# Shaping a nanobody against the ribonuclease P protein

The target is the ribonuclease P protein component from Caldicellulosiruptor.

Target sequence: MNKYVALKKNEEFEACIRRGRFAAQEKVVVYSLKNGLTVSRFGISMSAKLGKATARNRFKRVVRAWILENIDKIKQGFDIVVIARRIKDDKIKAREIHLKDFKEDLERAFKRLRLLKEE

Starting nanobody, numbered sequentially along the chain: EVQLVESGGGLVQPGGSLRLSCAASGFTFSDYHMYWVRQAPGKGLEWVSEITLVLNYTKYADSVEGRFTISRDNAKNTLYLQMNSLRPEDTAVYYCAKTNSGRSLSSGATLSRGQGTLVTVSS

In silico complex, binder last:
């Protein structure tokens, strides 16, 4: 069973965004970059302009939960970064963030980037 | 159809400032990383600056770092380049550009660019 490994360094996060392939969806953008390792590493972020700390932490937990549910289907050897997108002018509240709100966007983005194992 | 229309170029003295604008249409502007590139007389294209579609990460060529500032306004579908402390070597046609795919320029994607706006820095 595959493990969830976090991207820790800002330079690695930025490199994935600047040099990676990406799939922009309504509510998220997903970036991927081959890392030359035997594992995939995950970064998750929401801008402070989009939500307060509670909303940003809730977003991270929701996306991480989706990744963990699908961890064995996700290809290894990639740095993968998930970024929340602005969907309205006002900041989003933590109570408005649920897995169901992002699930389809995440699935479409991972499929477009060919990050899911076949079968 | 993709259109990128640059404006704001002109003649300026060394040390002066200009602000370039790029009006974008025919694509979802907010879905793309955006770039400024330039071509000096008799030279090839030179990458000047980039701004990402999320988090607005920016990067600059060494020759313009600290003098130029890239920005974007997704609500107005507009990319900007604020150019300060201009030098004669900044003389070039400046192009607004985007990649043609869900890839960044550094991953080998091809660019779409406008017709450009001329900046001349001369006494």
């Amino acid at each position: 069973m595959n493990k969830y490994v976090a991207l820790k360094k800002n330079e690695e996060f930025e490199a994935c965004i600047r040099r990676g392939r990406f799939a922009a969806q309504e509510k998220v953008v997903v970036y991927s970059l081959k890392n030359g390792l035997t594992v995939s590493r995950f970064g998750i972020s929401m801008s402070a302009k989009l939500g307060k700390a509670t909303a940003r932490n809730r977003f991270k937990r929701v996306v991480r939960a989706w990744i963990l549910e699908n961890i064995d289907k996700i290809k290894q050897g990639f740095d993968i970064v998930v970024i929340a997108r602005r969907i309205k002018d006002d900041k989003i509240k933590a109570r408005e963030i649920h897995l169901k709100d992002f699930k389809e966007d995440l699935e479409r983005a991972f499929k477009r980037l060919r990050l899911l194992k076949e079968e | 159809e993709v259109q990128l229309v640059e404006s704001g170029g002109g003649l300026v003295q060394p040390g002066g400032s200009l602000r370039l604008s790029c009006a974008a249409s025919g694509f979802t502007f907010s879905d793309y990383h955006m770039y400024w590139v330039r071509q000096a007389p008799g030279k090839g294209l030179e990458w000047v600056s980039e701004i990402t579609l999320v988090l607005n990460y920016t990067k600059y060529a060494d020759s313009v770092e600290g003098r130029f500032t890239i920005s974007r306004d997704n609500a107005k579908n507009t990319l900007y380049l604020q150019m300060n402390s201009l030098r004669p070597e900044d003389t070039a046609v400046y192009y607004c550009a985007k990649t043609n795919s869900g890839r960044s320029l550094s991953s080998g994607a091809t660019l779409s660019r406008g017709q450009g706006t001329l900046v001349t820095v001369s006494s």

Every structure and binding outcome here is a prediction from a modelled interface, not a measurement.

## CDR1 and CDR2 on the hydrophobic patch

Q: Binder H33 rests against target F22 and hydrogen-bonds to target Y31. Does H33->F strengthen or weaken the complex?

A: It is predicted to weaken it greatly, so the starting design remains the baseline. The mutant finds no reliable binding arrangement. Phenylalanine is larger and cannot make the hydrogen bond, and either difference could matter.

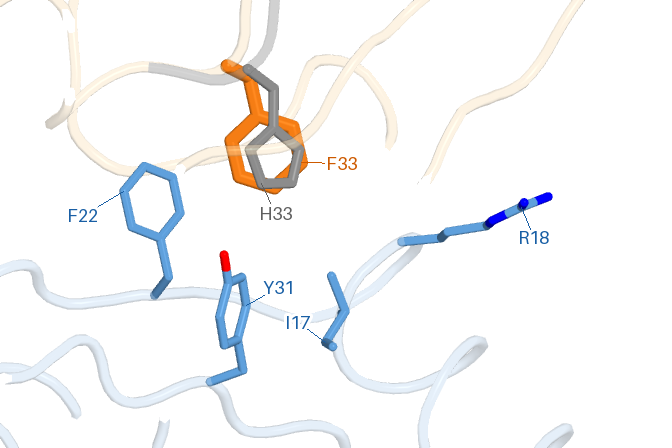
H33->F with target I17, F22 and Y31, showing the old side chain in gray, the new one in orange and target residues in blue. Each close-up shows one of several predicted models, with close polar atoms joined by dashes; a bond that most other predictions lack is treated as absent in the text.

Q: Binder Y57 lies against E14 and I17 on a target helix. What should we expect from Y57->I?

A: Predicted binding improves, and this mutant becomes the baseline. Isoleucine keeps both contacts, while binder H33 and L53 gain packing against target Y31. The smaller side chain may let the neighbouring residues settle closer.

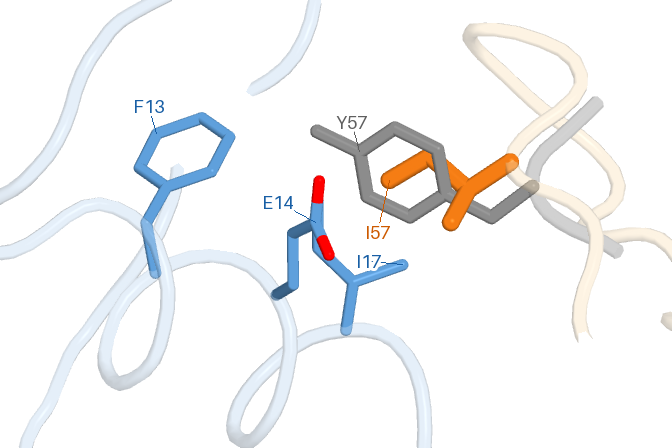
Y57->I with target F13, E14 and I17.

Q: Binder L55 touches target F13, S47 and I83. After L55->T, does binding go up or down?

A: Predicted binding goes far down, so leucine stays. Threonine reaches only I83, and binder V54 loses contact with target Y31. A short, polar side chain probably covers this largely hydrophobic surface poorly.

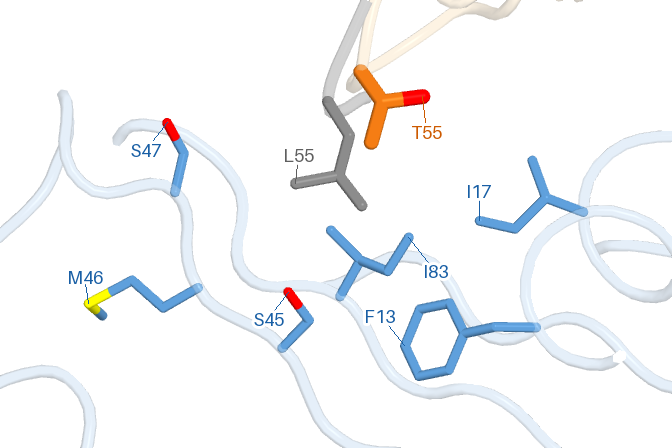
L55->T with target F13, S47 and I83.

## CDR3 beside target R19 to R21

Q: Binder R103 sits near another positive charge, target R21. What is your verdict on R103->Y?

A: Favourable: computed binding goes up, and Y103 joins the baseline. Tyrosine lies against R21, probably relieving repulsion while offering a ring, which is often a good partner for arginine.

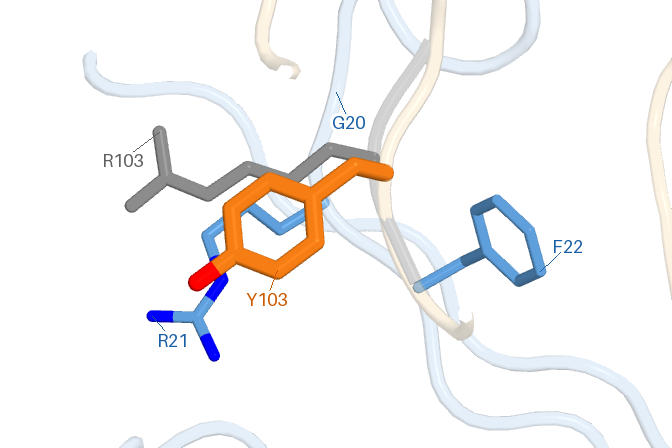
R103->Y with target G20, R21 and F22.

Q: Binder S106 leans on target R19. Would you keep S106->G or drop it?

A: Either way, predicted binding hardly shifts, and the baseline keeps serine. Glycine only grazes R19, while binder K59 gains a salt bridge to target E14 and binder S104 a hydrogen bond to the backbone of target G20. Losses and gains may cancel.

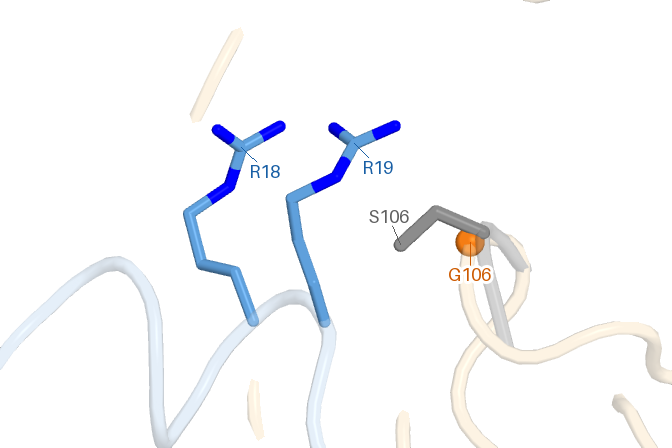
S106->G with target R18 and R19.

Q: Binder S107 just brushes target R19, G20 and R21. Should we welcome S107->Y or worry about it?

A: Worry: binding is predicted to worsen, so serine stays. Tyrosine settles against G20 and R21, and binder S104 gains a hydrogen bond to the G20 backbone. These added contacts do not explain the decline.

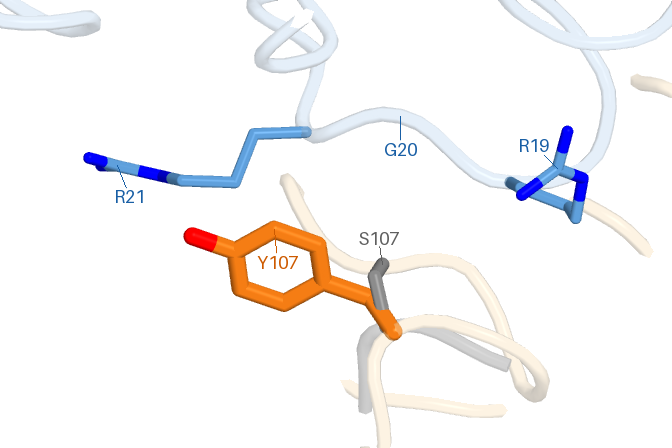
S107->Y with target R19, G20 and R21.

Q: Binder Y103 rests on target R21. Does Y103->L strengthen or weaken the complex?

A: It weakens the modelled complex, and tyrosine is retained. Leucine still touches R21, and binder S30 gains a hydrogen bond to target R85. Since leucine is also uncharged, tyrosine seems to offer more than relief from repulsion, perhaps through its ring.

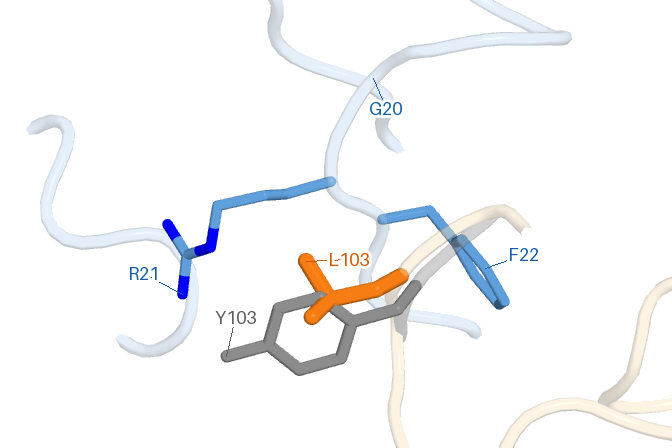
Y103->L with target G20, R21 and F22.

## CDR2 against the target helix and strands

Q: Binder E50 forms a salt bridge with target R18. What outcome do you expect from E50->K?

A: Predicted binding is greatly diminished, so glutamate stays. No dependable bound structure emerges. The likely cause is that reversing the charge turns attraction to R18 into repulsion.

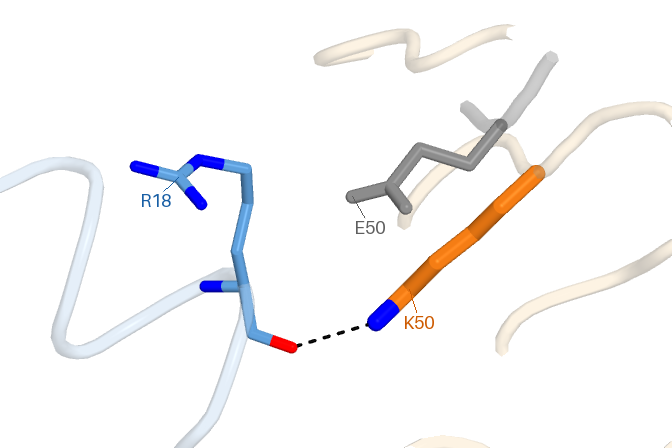
E50->K with target R18.

Q: Binder K59 lies alongside that same target R18. After K59->D, which way does binding go?

A: It is predicted to go down, and the baseline keeps lysine. Aspartate maintains the contact and adds a salt bridge to R18, so the contacts leave the loss unexplained. A new charge pair is no guarantee of improvement.

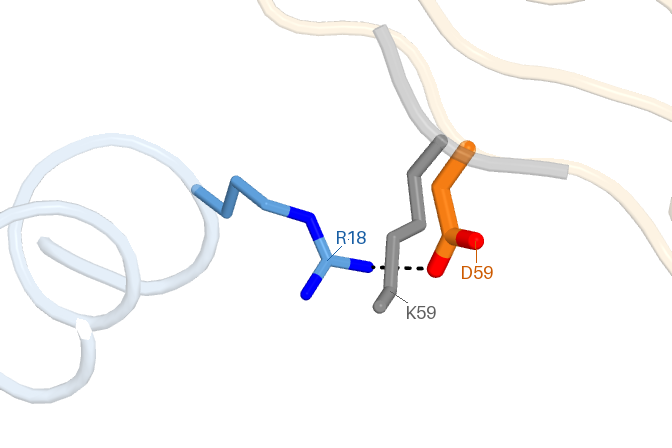
K59->D with target R18.

Q: Binder V54 nestles against V29, Y31 and I83 on the target's strands. How would you judge V54->F?

A: Strongly unfavourable: computed binding falls sharply, and valine stays. The mutant cannot be placed on the target with confidence. A site that suits valine may have no room for a phenyl ring.

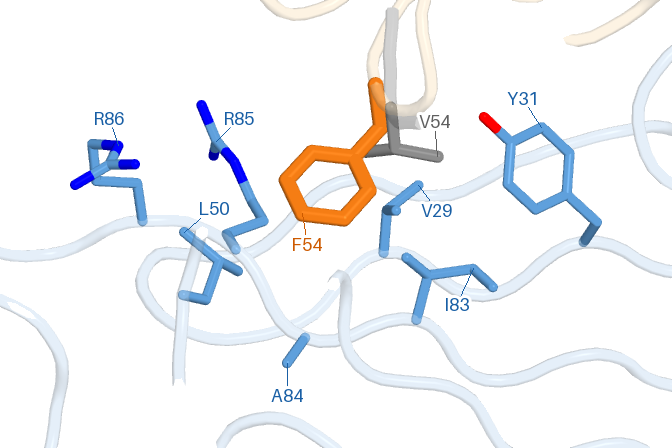
V54->F with target V29, Y31 and I83.

## CDR3 along the target's helix end and adjoining strand

Q: Binder S104 hydrogen-bonds to the backbone of target R18 and R19 and rests against R19. Is S104->R cause for hope or concern?

A: Concern: binding is predicted to become much worse, so the baseline stands. Arginine bonds to the backbone of target I17 and R18 and touches target R18 and F22. Binder H33 trades its hydrogen bond to the target I17 backbone for one to target Y31. Binder E50 loses its salt bridge to target R18, and binder L55 loses contact with target S47. The long, positive side chain probably disturbs the arrangement around R18.

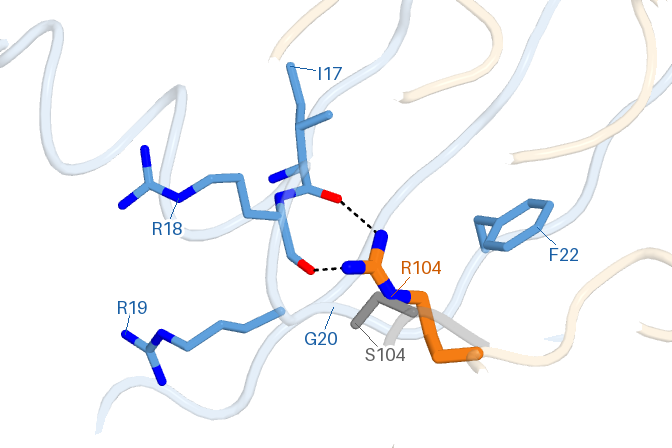
S104->R with target I17, R18, R19 and F22.

Q: Binder S101 has no lasting contact with the target. Does S101->W strengthen or weaken the complex?

A: Neither, by prediction, and the substitution is not carried forward. Tryptophan reaches target A23, A24 and R112, but covering this extra surface apparently brings little net benefit.

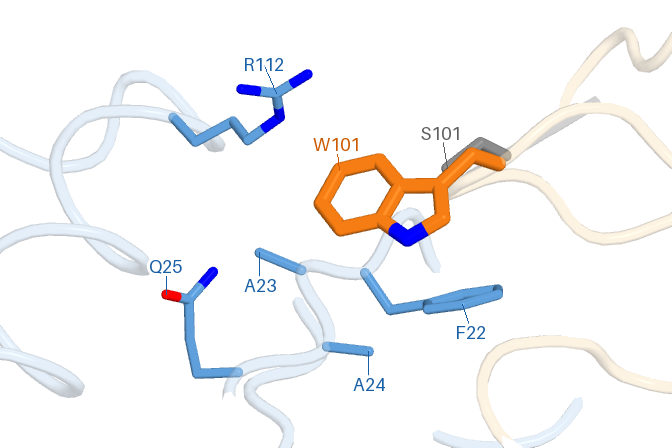
S101->W with target A23, A24 and R112.

Q: Binder S107 still only skims target R19, G20 and R21. What is the expected outcome of S107->W?

A: Predicted binding is diminished, and serine stays. Tryptophan touches R21 and hydrogen-bonds to the R19 backbone, while binder K59 gains a salt bridge to target E14. Tyrosine also fares worse here, suggesting that large rings carry a cost the contacts do not reveal.

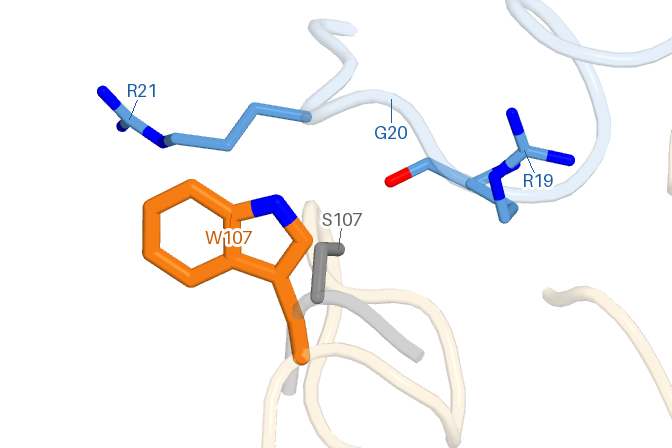
S107->W with target R19, G20 and R21.

Q: Return to binder S104, with its hydrogen bonds to the backbone of target R18 and R19. What would you expect of S104->T?

A: Binding is predicted to improve, and T104 enters the baseline. Threonine keeps both bonds, adds one to the backbone of target G20, and fits against target R18, R19 and F22. Binder H33 now touches target I17 and hydrogen-bonds to target Y31 instead of the I17 backbone. Binder S107 gains packing against target R21, while binder L53 loses it against target Y31. The likely advantage is that threonine preserves the hydroxyl and fills a little space without arginine's bulk or charge.

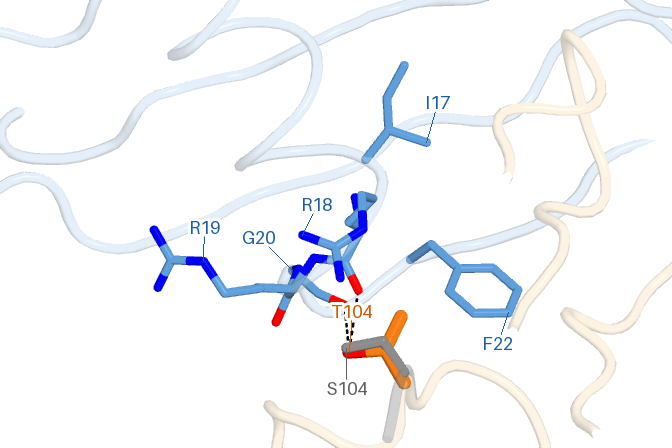
S104->T with target R18, R19, G20 and F22.

Q: With T104 in place, binder S106 still leans on target R19. Does binding rise or fall after S106->G in this setting?

A: It stays about level in the prediction, so serine remains. Glycine again makes only glancing contact with R19, suggesting that this side chain contributes little.

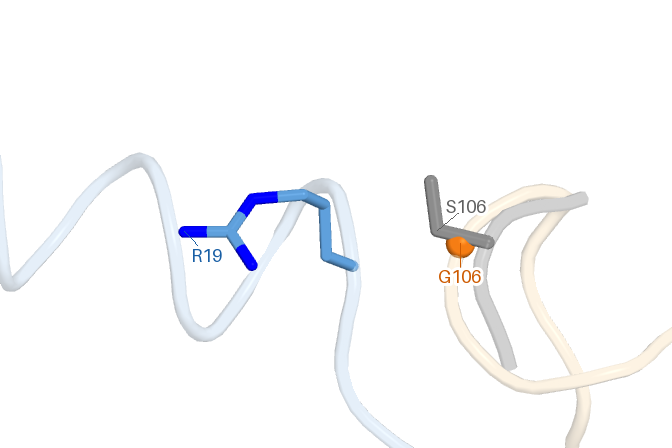
S106->G with target R19.

## The whole interface

The best design carries Y57->I, R103->Y and S104->T. It is predicted to bind far better than the starting nanobody, and its interface is modelled with confidence.

Final sequence: EVQLVESGGGLVQPGGSLRLSCAASGFTFSDYHMYWVRQAPGKGLEWVSEITLVLNITKYADSVEGRFTISRDNAKNTLYLQMNSLRPEDTAVYYCAKTNSGYTLSSGATLSRGQGTLVTVSS

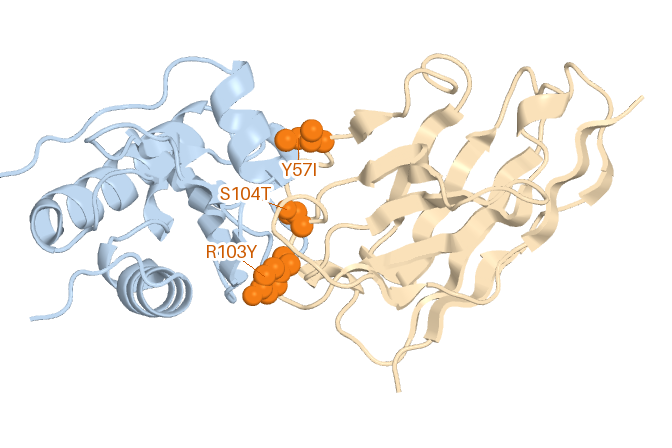
The final complex, with the target in pale blue, the binder in pale orange and the side chains that differ from the start as orange spheres.

So what does this target want from a binder? The predictions favor aliphatic side chains in CDR2: L53, V54, L55 and I57 together cover target I17, V29, Y31 and I83. Fit appears to matter, since phenylalanine at binder position 54 and threonine at 55 are both costly. They also favor keeping binder H33, which hydrogen-bonds to target Y31, and the negative charge of binder E50 opposite target R18. Binder D31 pairs with target R85, though its contribution is untested.

In CDR3, binder G102 bonds backbone to backbone with target F22. Beside it, the predictions favor an aromatic residue at 103 against target R21, and a small hydroxyl-bearing residue at 104, preferably threonine, against the target backbone from R18 to G20.

They argue against positive charges at binder positions 50, 103 and 104, aspartate at 59, phenylalanine at 33 and large rings at 107. Binder positions 101 and 106 tolerate the substitutions tried without gaining from them. Extra contacts alone are a poor guide to predicted binding on this surface.